# Nanobody edits against Pseudovibrio DNA primase

The target is DNA primase from Pseudovibrio: MRRRFKPKPRIAFQRVARSALLHGDAICRQWLPGGKLSGSEYSVKNPRRMDRRAGSFKINIDTGLWCDFATGEGGRDFISLGAYLFSLSQKQAACNLADMIGVDAYE

The starting nanobody, numbered sequentially along its chain: ELQLVESGGGLVQAGGSLTVSCAASGFTFSDYFMHWSRQAPGKERELVATIDTEGDALYADTVKGRFTISRDNAKNTLYLQMNSLKPEDTAMYYCARDDSDDGEPLYWGQGTQVTVSG

All structures and binding changes here are computed predictions, with no measurement to confirm them.

## Serine 100 to tyrosine

Computed binding goes up with tyrosine at position 100 of the binder's CDR3. Ser100 has no stable contact, whereas Tyr100 lies against target Gly74 and Gly75. Glycines leave their backbone accessible, which probably suits a flat ring. In CDR2, Leu58 gains contact with target Asn60 and Tyr59 gains a backbone hydrogen bond to target Lys58, although framework Asp61 now sits near the like-charged target Glu41. This variant becomes the incumbent.

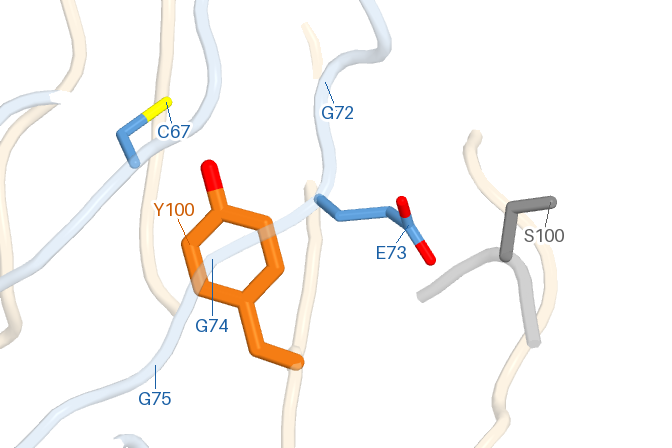
Serine 100 (gray, overlaid on the new pose) to tyrosine (orange), with target residues including Gly74 and Gly75 in blue. Throughout, dashed lines are the polar contacts of just the one model drawn; the text follows the consensus of the predictions, so the two can differ.

## Tyrosine 59 to serine, tyrosine 100 to serine

Replacing both tyrosines with serine is computed to be unfavorable. Binder Ser59 lacks the backbone hydrogen bond and only grazes target Glu41, Lys58 and Phe69, while Ser100 gives up the glycine contacts. Framework Lys64 also stops packing against target Glu41. Either edit could be responsible.

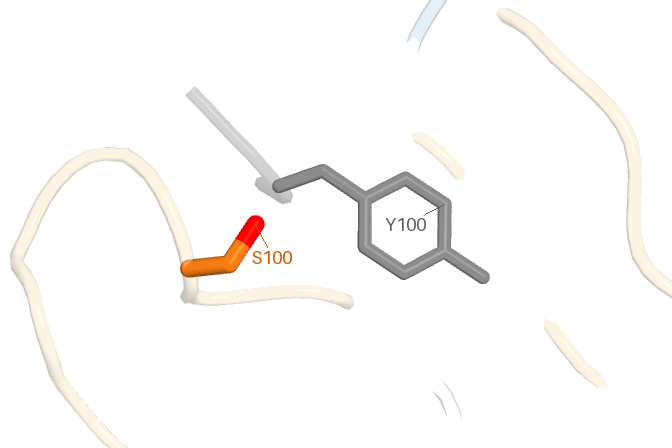
Tyrosine 100 to serine, with the old binder overlaid on the new pose and no target residue near enough to draw.

## Glycine 55 to serine, tyrosine 100 to glycine

With serine at 55 and glycine at 100, computed binding goes down sharply. Gly55 in CDR2 has no persistent contact in the incumbent, and the variant cannot be placed reliably on the target. Losing the Tyr100 ring and loosening CDR3 may contribute, but so may restricting the backbone at 55.

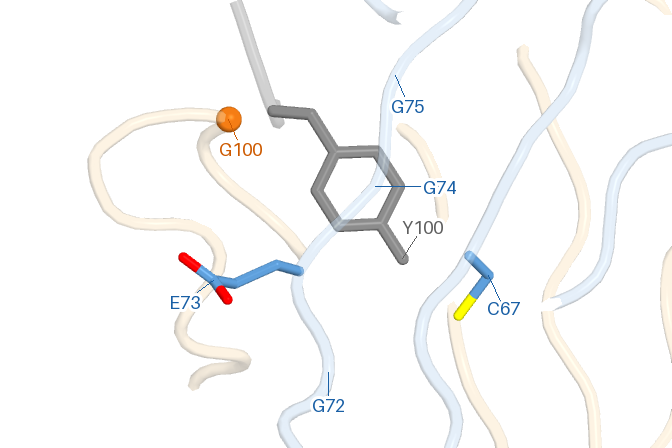
Tyrosine 100 to glycine, beside target Cys67 and Gly72 through Gly75.

## Phenylalanine 33 to tyrosine, tyrosine 100 to glycine

Computed binding goes down when tyrosine at 33 accompanies glycine at 100. In the incumbent, Phe33 of CDR1 rests against target Leu65, Gly75 and Arg76. The variant's placement is uncertain, and the added hydroxyl cannot be judged separately from the ring lost at 100.

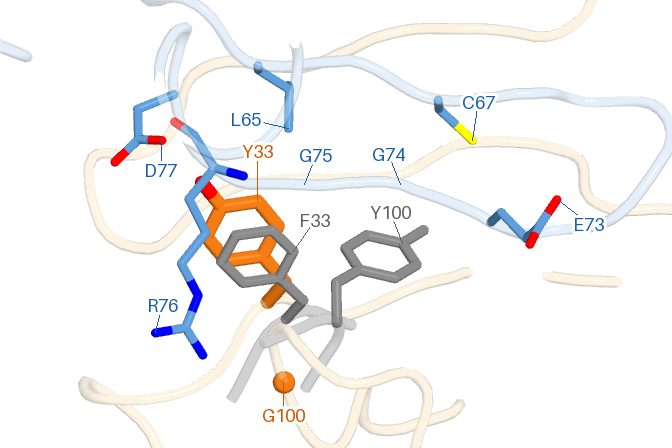
Phenylalanine 33 to tyrosine and tyrosine 100 to glycine, near target Leu65, Gly74, Gly75 and Arg76.

## Threonine 50 to isoleucine

Isoleucine at this CDR2 position leaves computed binding about level. Thr50 sits against target Cys67, while Ile50 only brushes target Leu65, Cys67 and Phe69. Binder Asp61 is no longer close to target Glu41, without evident net benefit. The incumbent stays.

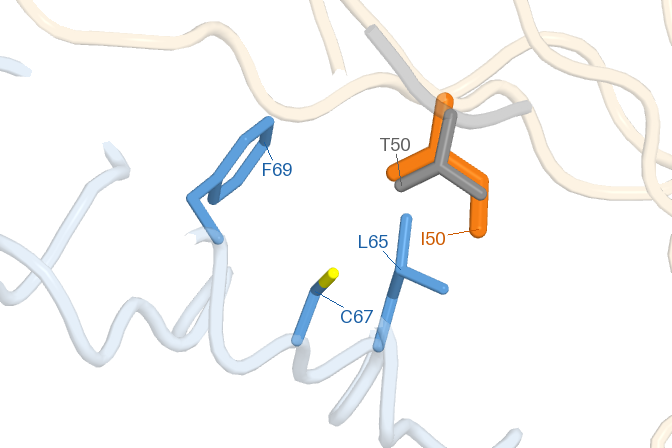
Threonine 50 to isoleucine, facing target Leu65, Cys67 and Phe69.

## Threonine 50 to leucine

Computed binding hardly moves with leucine at 50. Leu50 meets target Leu65 as well as Cys67, but binder Tyr59 loses its backbone hydrogen bond to target Lys58. The added nonpolar contact may simply offset that loss, and Thr50 is retained.

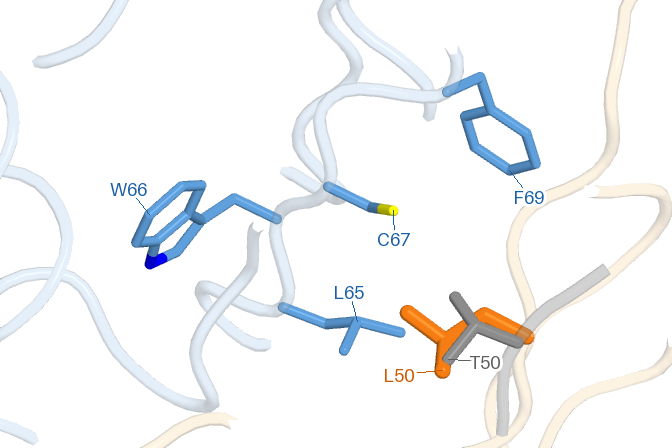
Threonine 50 to leucine, with target Leu65, Trp66, Cys67 and Phe69.

## Leucine 58 to aspartate, tyrosine 100 to glycine

Aspartate at 58 with glycine at 100 is computed to be strongly unfavorable. The incumbent's Leu58 nestles among target Glu41, Lys58, Asn60, Leu65, Trp66 and Phe69. No dependable arrangement emerges for the variant, plausibly because it puts a charge into that patch while removing the ring from the target glycines.

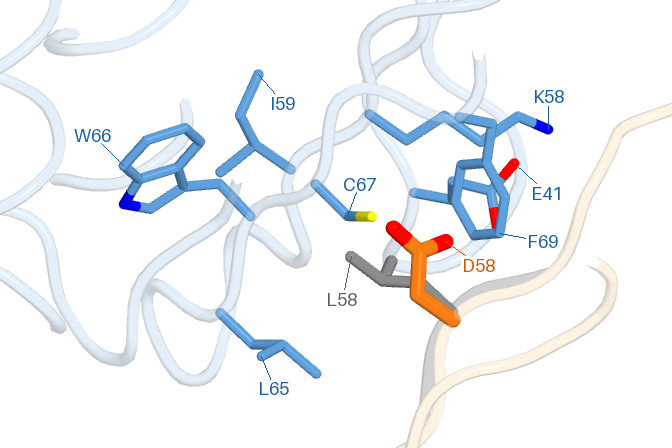
Leucine 58 to aspartate, overlaid on the earlier pose near target Glu41, Leu65 and Phe69.

## Phenylalanine 33 to threonine, tyrosine 100 to asparagine

Exchanging these rings for threonine and asparagine sends computed binding far down. Both rings border target Gly75 in the incumbent, and small polar side chains probably cannot cover the same surface. The modelled complex is too uncertain to show new contacts.

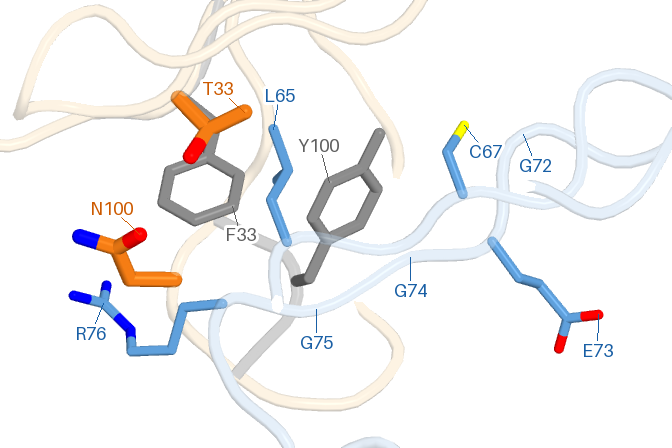
Phenylalanine 33 to threonine and tyrosine 100 to asparagine, overlaid on the earlier pose near target Gly74, Gly75 and Arg76.

## Threonine 50 to tryptophan, tyrosine 100 to serine

Computed binding goes down steeply with tryptophan at 50 and serine at 100. The variant has no reliable placement. Since isoleucine and leucine are tolerated at 50, tryptophan may be too bulky beside target Cys67, but the loss of binder Tyr100 confounds that reading.

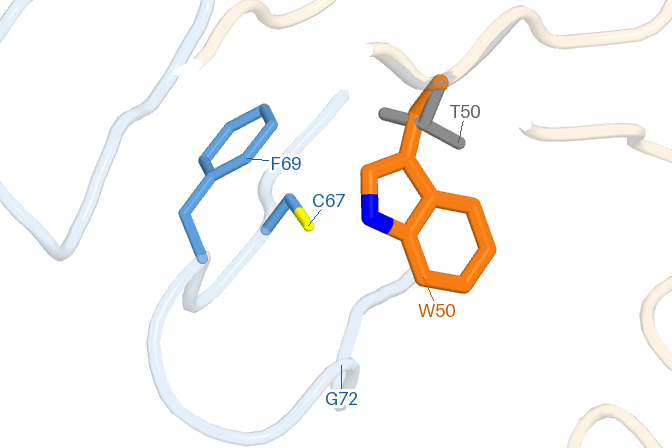
Threonine 50 to tryptophan, overlaid on the earlier pose by target Cys67, Phe69 and Gly72.

## Phenylalanine 33 to aspartate

On its own, aspartate at 33 is computed to be highly unfavorable. The ring that meets target Leu65, Gly75 and Arg76 is gone, and the new contacts are uncertain. Although a carboxylate could in principle pair with that arginine, the site appears to need nonpolar packing more.

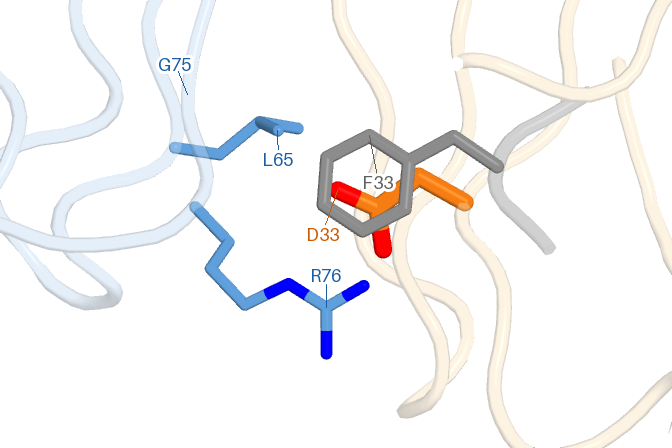
Phenylalanine 33 to aspartate, with target Leu65, Gly75 and Arg76.

## Leucine 58 to threonine, aspartate 101 to serine

Threonine at 58 and serine at 101 together take computed binding far down. The edits shorten the broadly packed Leu58 and remove the CDR3 charge that forms a salt bridge with target Arg76. Without a trustworthy structure for the variant, their shares remain unclear.

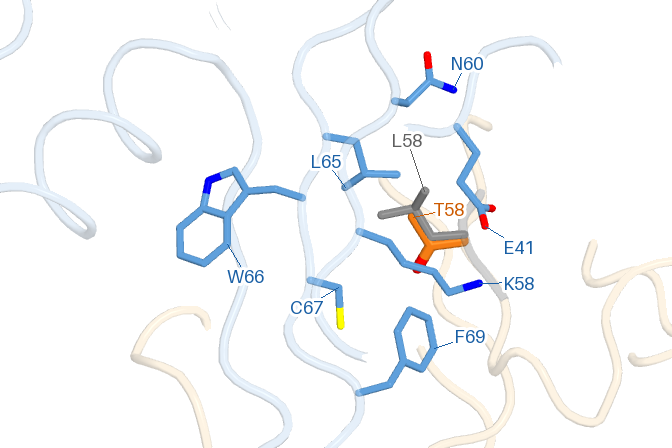
Leucine 58 to threonine, overlaid on the earlier pose among target Asn60, Leu65, Trp66 and Phe69.

## Leucine 58 to glutamate, tyrosine 59 to proline

Glutamate and proline at these adjacent CDR2 positions are computed to be very unfavorable. The binder's placement becomes unclear. Glu58 may repel target Glu41, while Pro59, which is rigid and lacks an amide hydrogen, may disrupt the backbone bond to target Lys58.

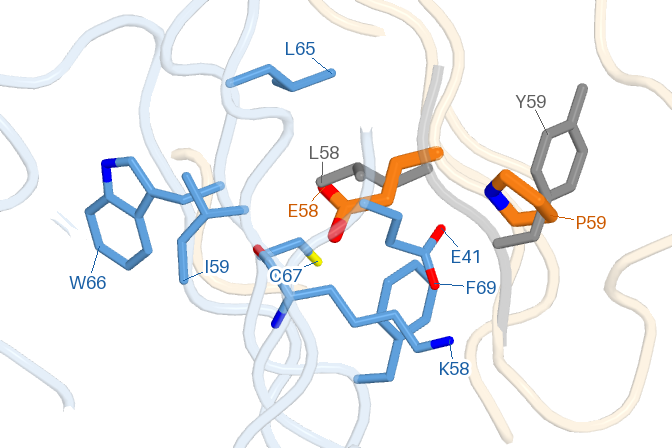
Leucine 58 to glutamate and tyrosine 59 to proline, overlaid on the earlier pose near target Glu41, Lys58 and Phe69.

## Aspartate 101 to threonine

Computed binding is essentially unchanged with threonine at 101, and the incumbent stays. The salt bridge to target Arg76 disappears with no lasting contact in its place, so it seems dispensable. This suggests that leucine 58 to threonine drives the loss in its paired variant, though position 101 is serine there.

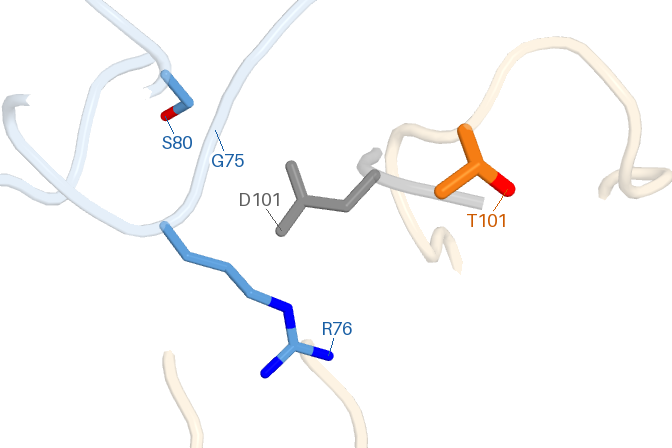
Aspartate 101 to threonine, near target Gly75, Arg76 and Ser80.

## Leucine 58 to aspartate

With aspartate at 58 as the only edit, computed binding goes down sharply. No convincing complex is predicted even though binder Tyr100 remains. The likely costs are lost packing against target Leu65, Trp66 and Phe69, and a partly buried negative charge near target Glu41.

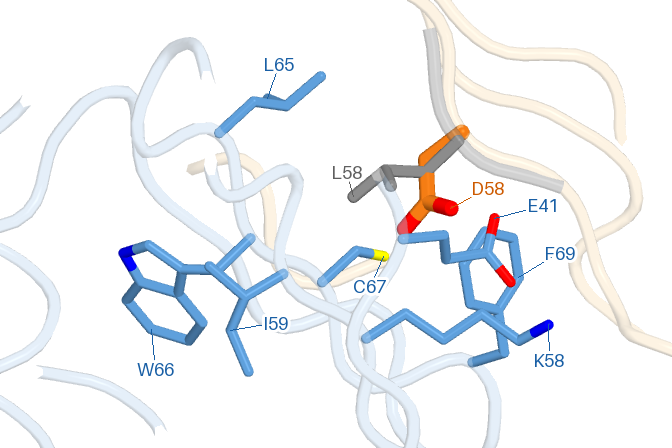
Leucine 58 to aspartate, overlaid on the earlier pose beside target Glu41, Leu65, Trp66 and Phe69.

## Phenylalanine 33 to isoleucine, tyrosine 100 to asparagine

Isoleucine at 33 with asparagine at 100 is computed to be unfavorable. Ile33 keeps contact with target Arg76 but loses Leu65 and Gly75, and Asn100 leaves the glycines and only skims that arginine. A new backbone hydrogen bond from binder Asp31 to target Arg76 apparently cannot replace the two rings.

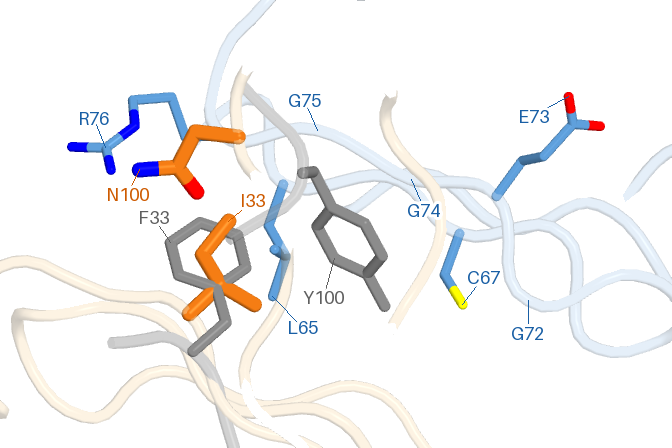
Phenylalanine 33 to isoleucine and tyrosine 100 to asparagine, with target Leu65, Gly74, Gly75 and Arg76.

## Aspartate 56 to glycine, glycine 103 to aspartate

Computed binding goes up greatly with glycine at 56 and aspartate at 103, and both enter the incumbent. In CDR2, Asp56 rests on target Thr63, whereas Gly56 only lightly meets target Asn60, Thr63 and Leu65. Its binder neighbors gain contacts: Asp52 hydrogen-bonds to target Thr63, Ala57 makes a backbone hydrogen bond to target Asn60, and Leu58 reaches target Ile59.

Glycine's small size and flexibility may let CDR2 settle against the target's strands. Asp103 in CDR3, like the glycine it replaces, has no stable contact, but neither edit is tested alone.

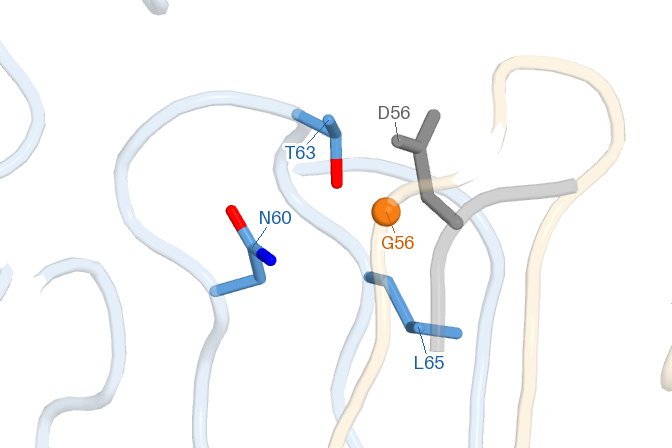
Aspartate 56 to glycine, beside target Asn60, Thr63 and Leu65.

## Tyrosine 100 to serine

Returning position 100 to serine brings computed binding down from the new incumbent. Ser100 loses target Gly74 and Gly75 and merely grazes Arg76, while binder Asp99 and Asp101 lose their salt bridges to that arginine. The ring may therefore help position CDR3 as well as supply packing. Tyr100 is kept.

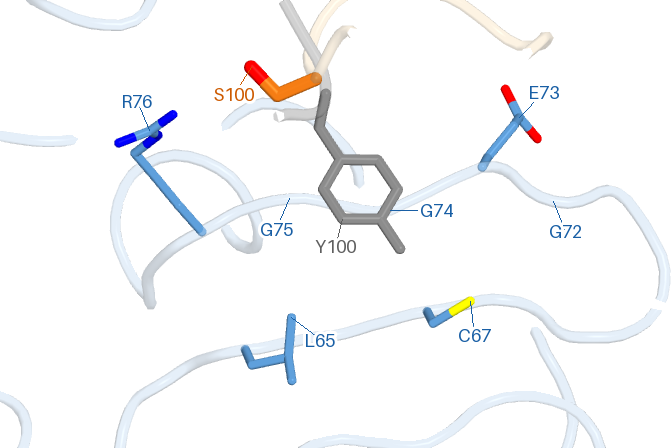
Tyrosine 100 to serine, near target Gly74, Gly75 and Arg76.

## The resulting design and what the predictions favor

The best design carries serine 100 to tyrosine, aspartate 56 to glycine and glycine 103 to aspartate: ELQLVESGGGLVQAGGSLTVSCAASGFTFSDYFMHWSRQAPGKERELVATIDTEGGALYADTVKGRFTISRDNAKNTLYLQMNSLKPEDTAMYYCARDDYDDDEPLYWGQGTQVTVSG

Its computed binding is far above that of the starting nanobody, and its interface is predicted with moderate confidence.

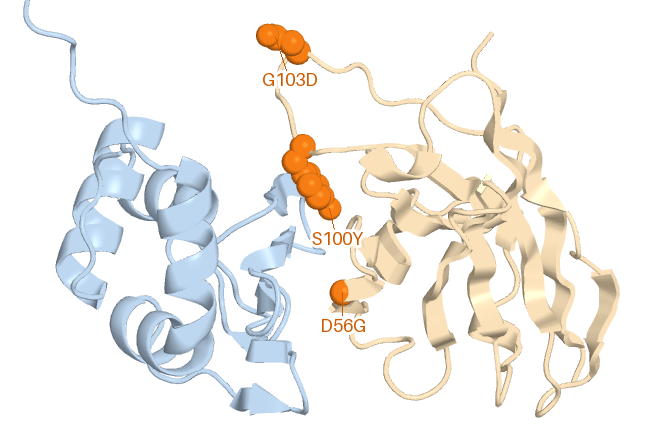
The whole complex, with the target pale blue, the binder pale orange and side chains that differ from the start as orange spheres.

The predictions favor a binder with leucine at 58 against the target's strands, phenylalanine at 33 against target Leu65 and Arg76, and tyrosine at 100 over target Gly74 and Gly75. They also favor glycine at 56, tested only alongside Asp103, with CDR2 hydrogen-bonded to target Lys58, Asn60 and Thr63. Binder position 50 accepts threonine, isoleucine or leucine, and the charge at 101 appears optional. Framework Leu47, Ala60, Asp61 and Lys64 meet the target around Phe69, Lys58 and Glu41, but their importance is untested.

The clearest things to avoid are aspartate at binder position 33 or 58 and loss of the ring at 100. Threonine or glutamate at 58, proline at 59, tryptophan at 50 and the other replacements tried at 33 also look unfavorable in the predictions, though only from paired edits.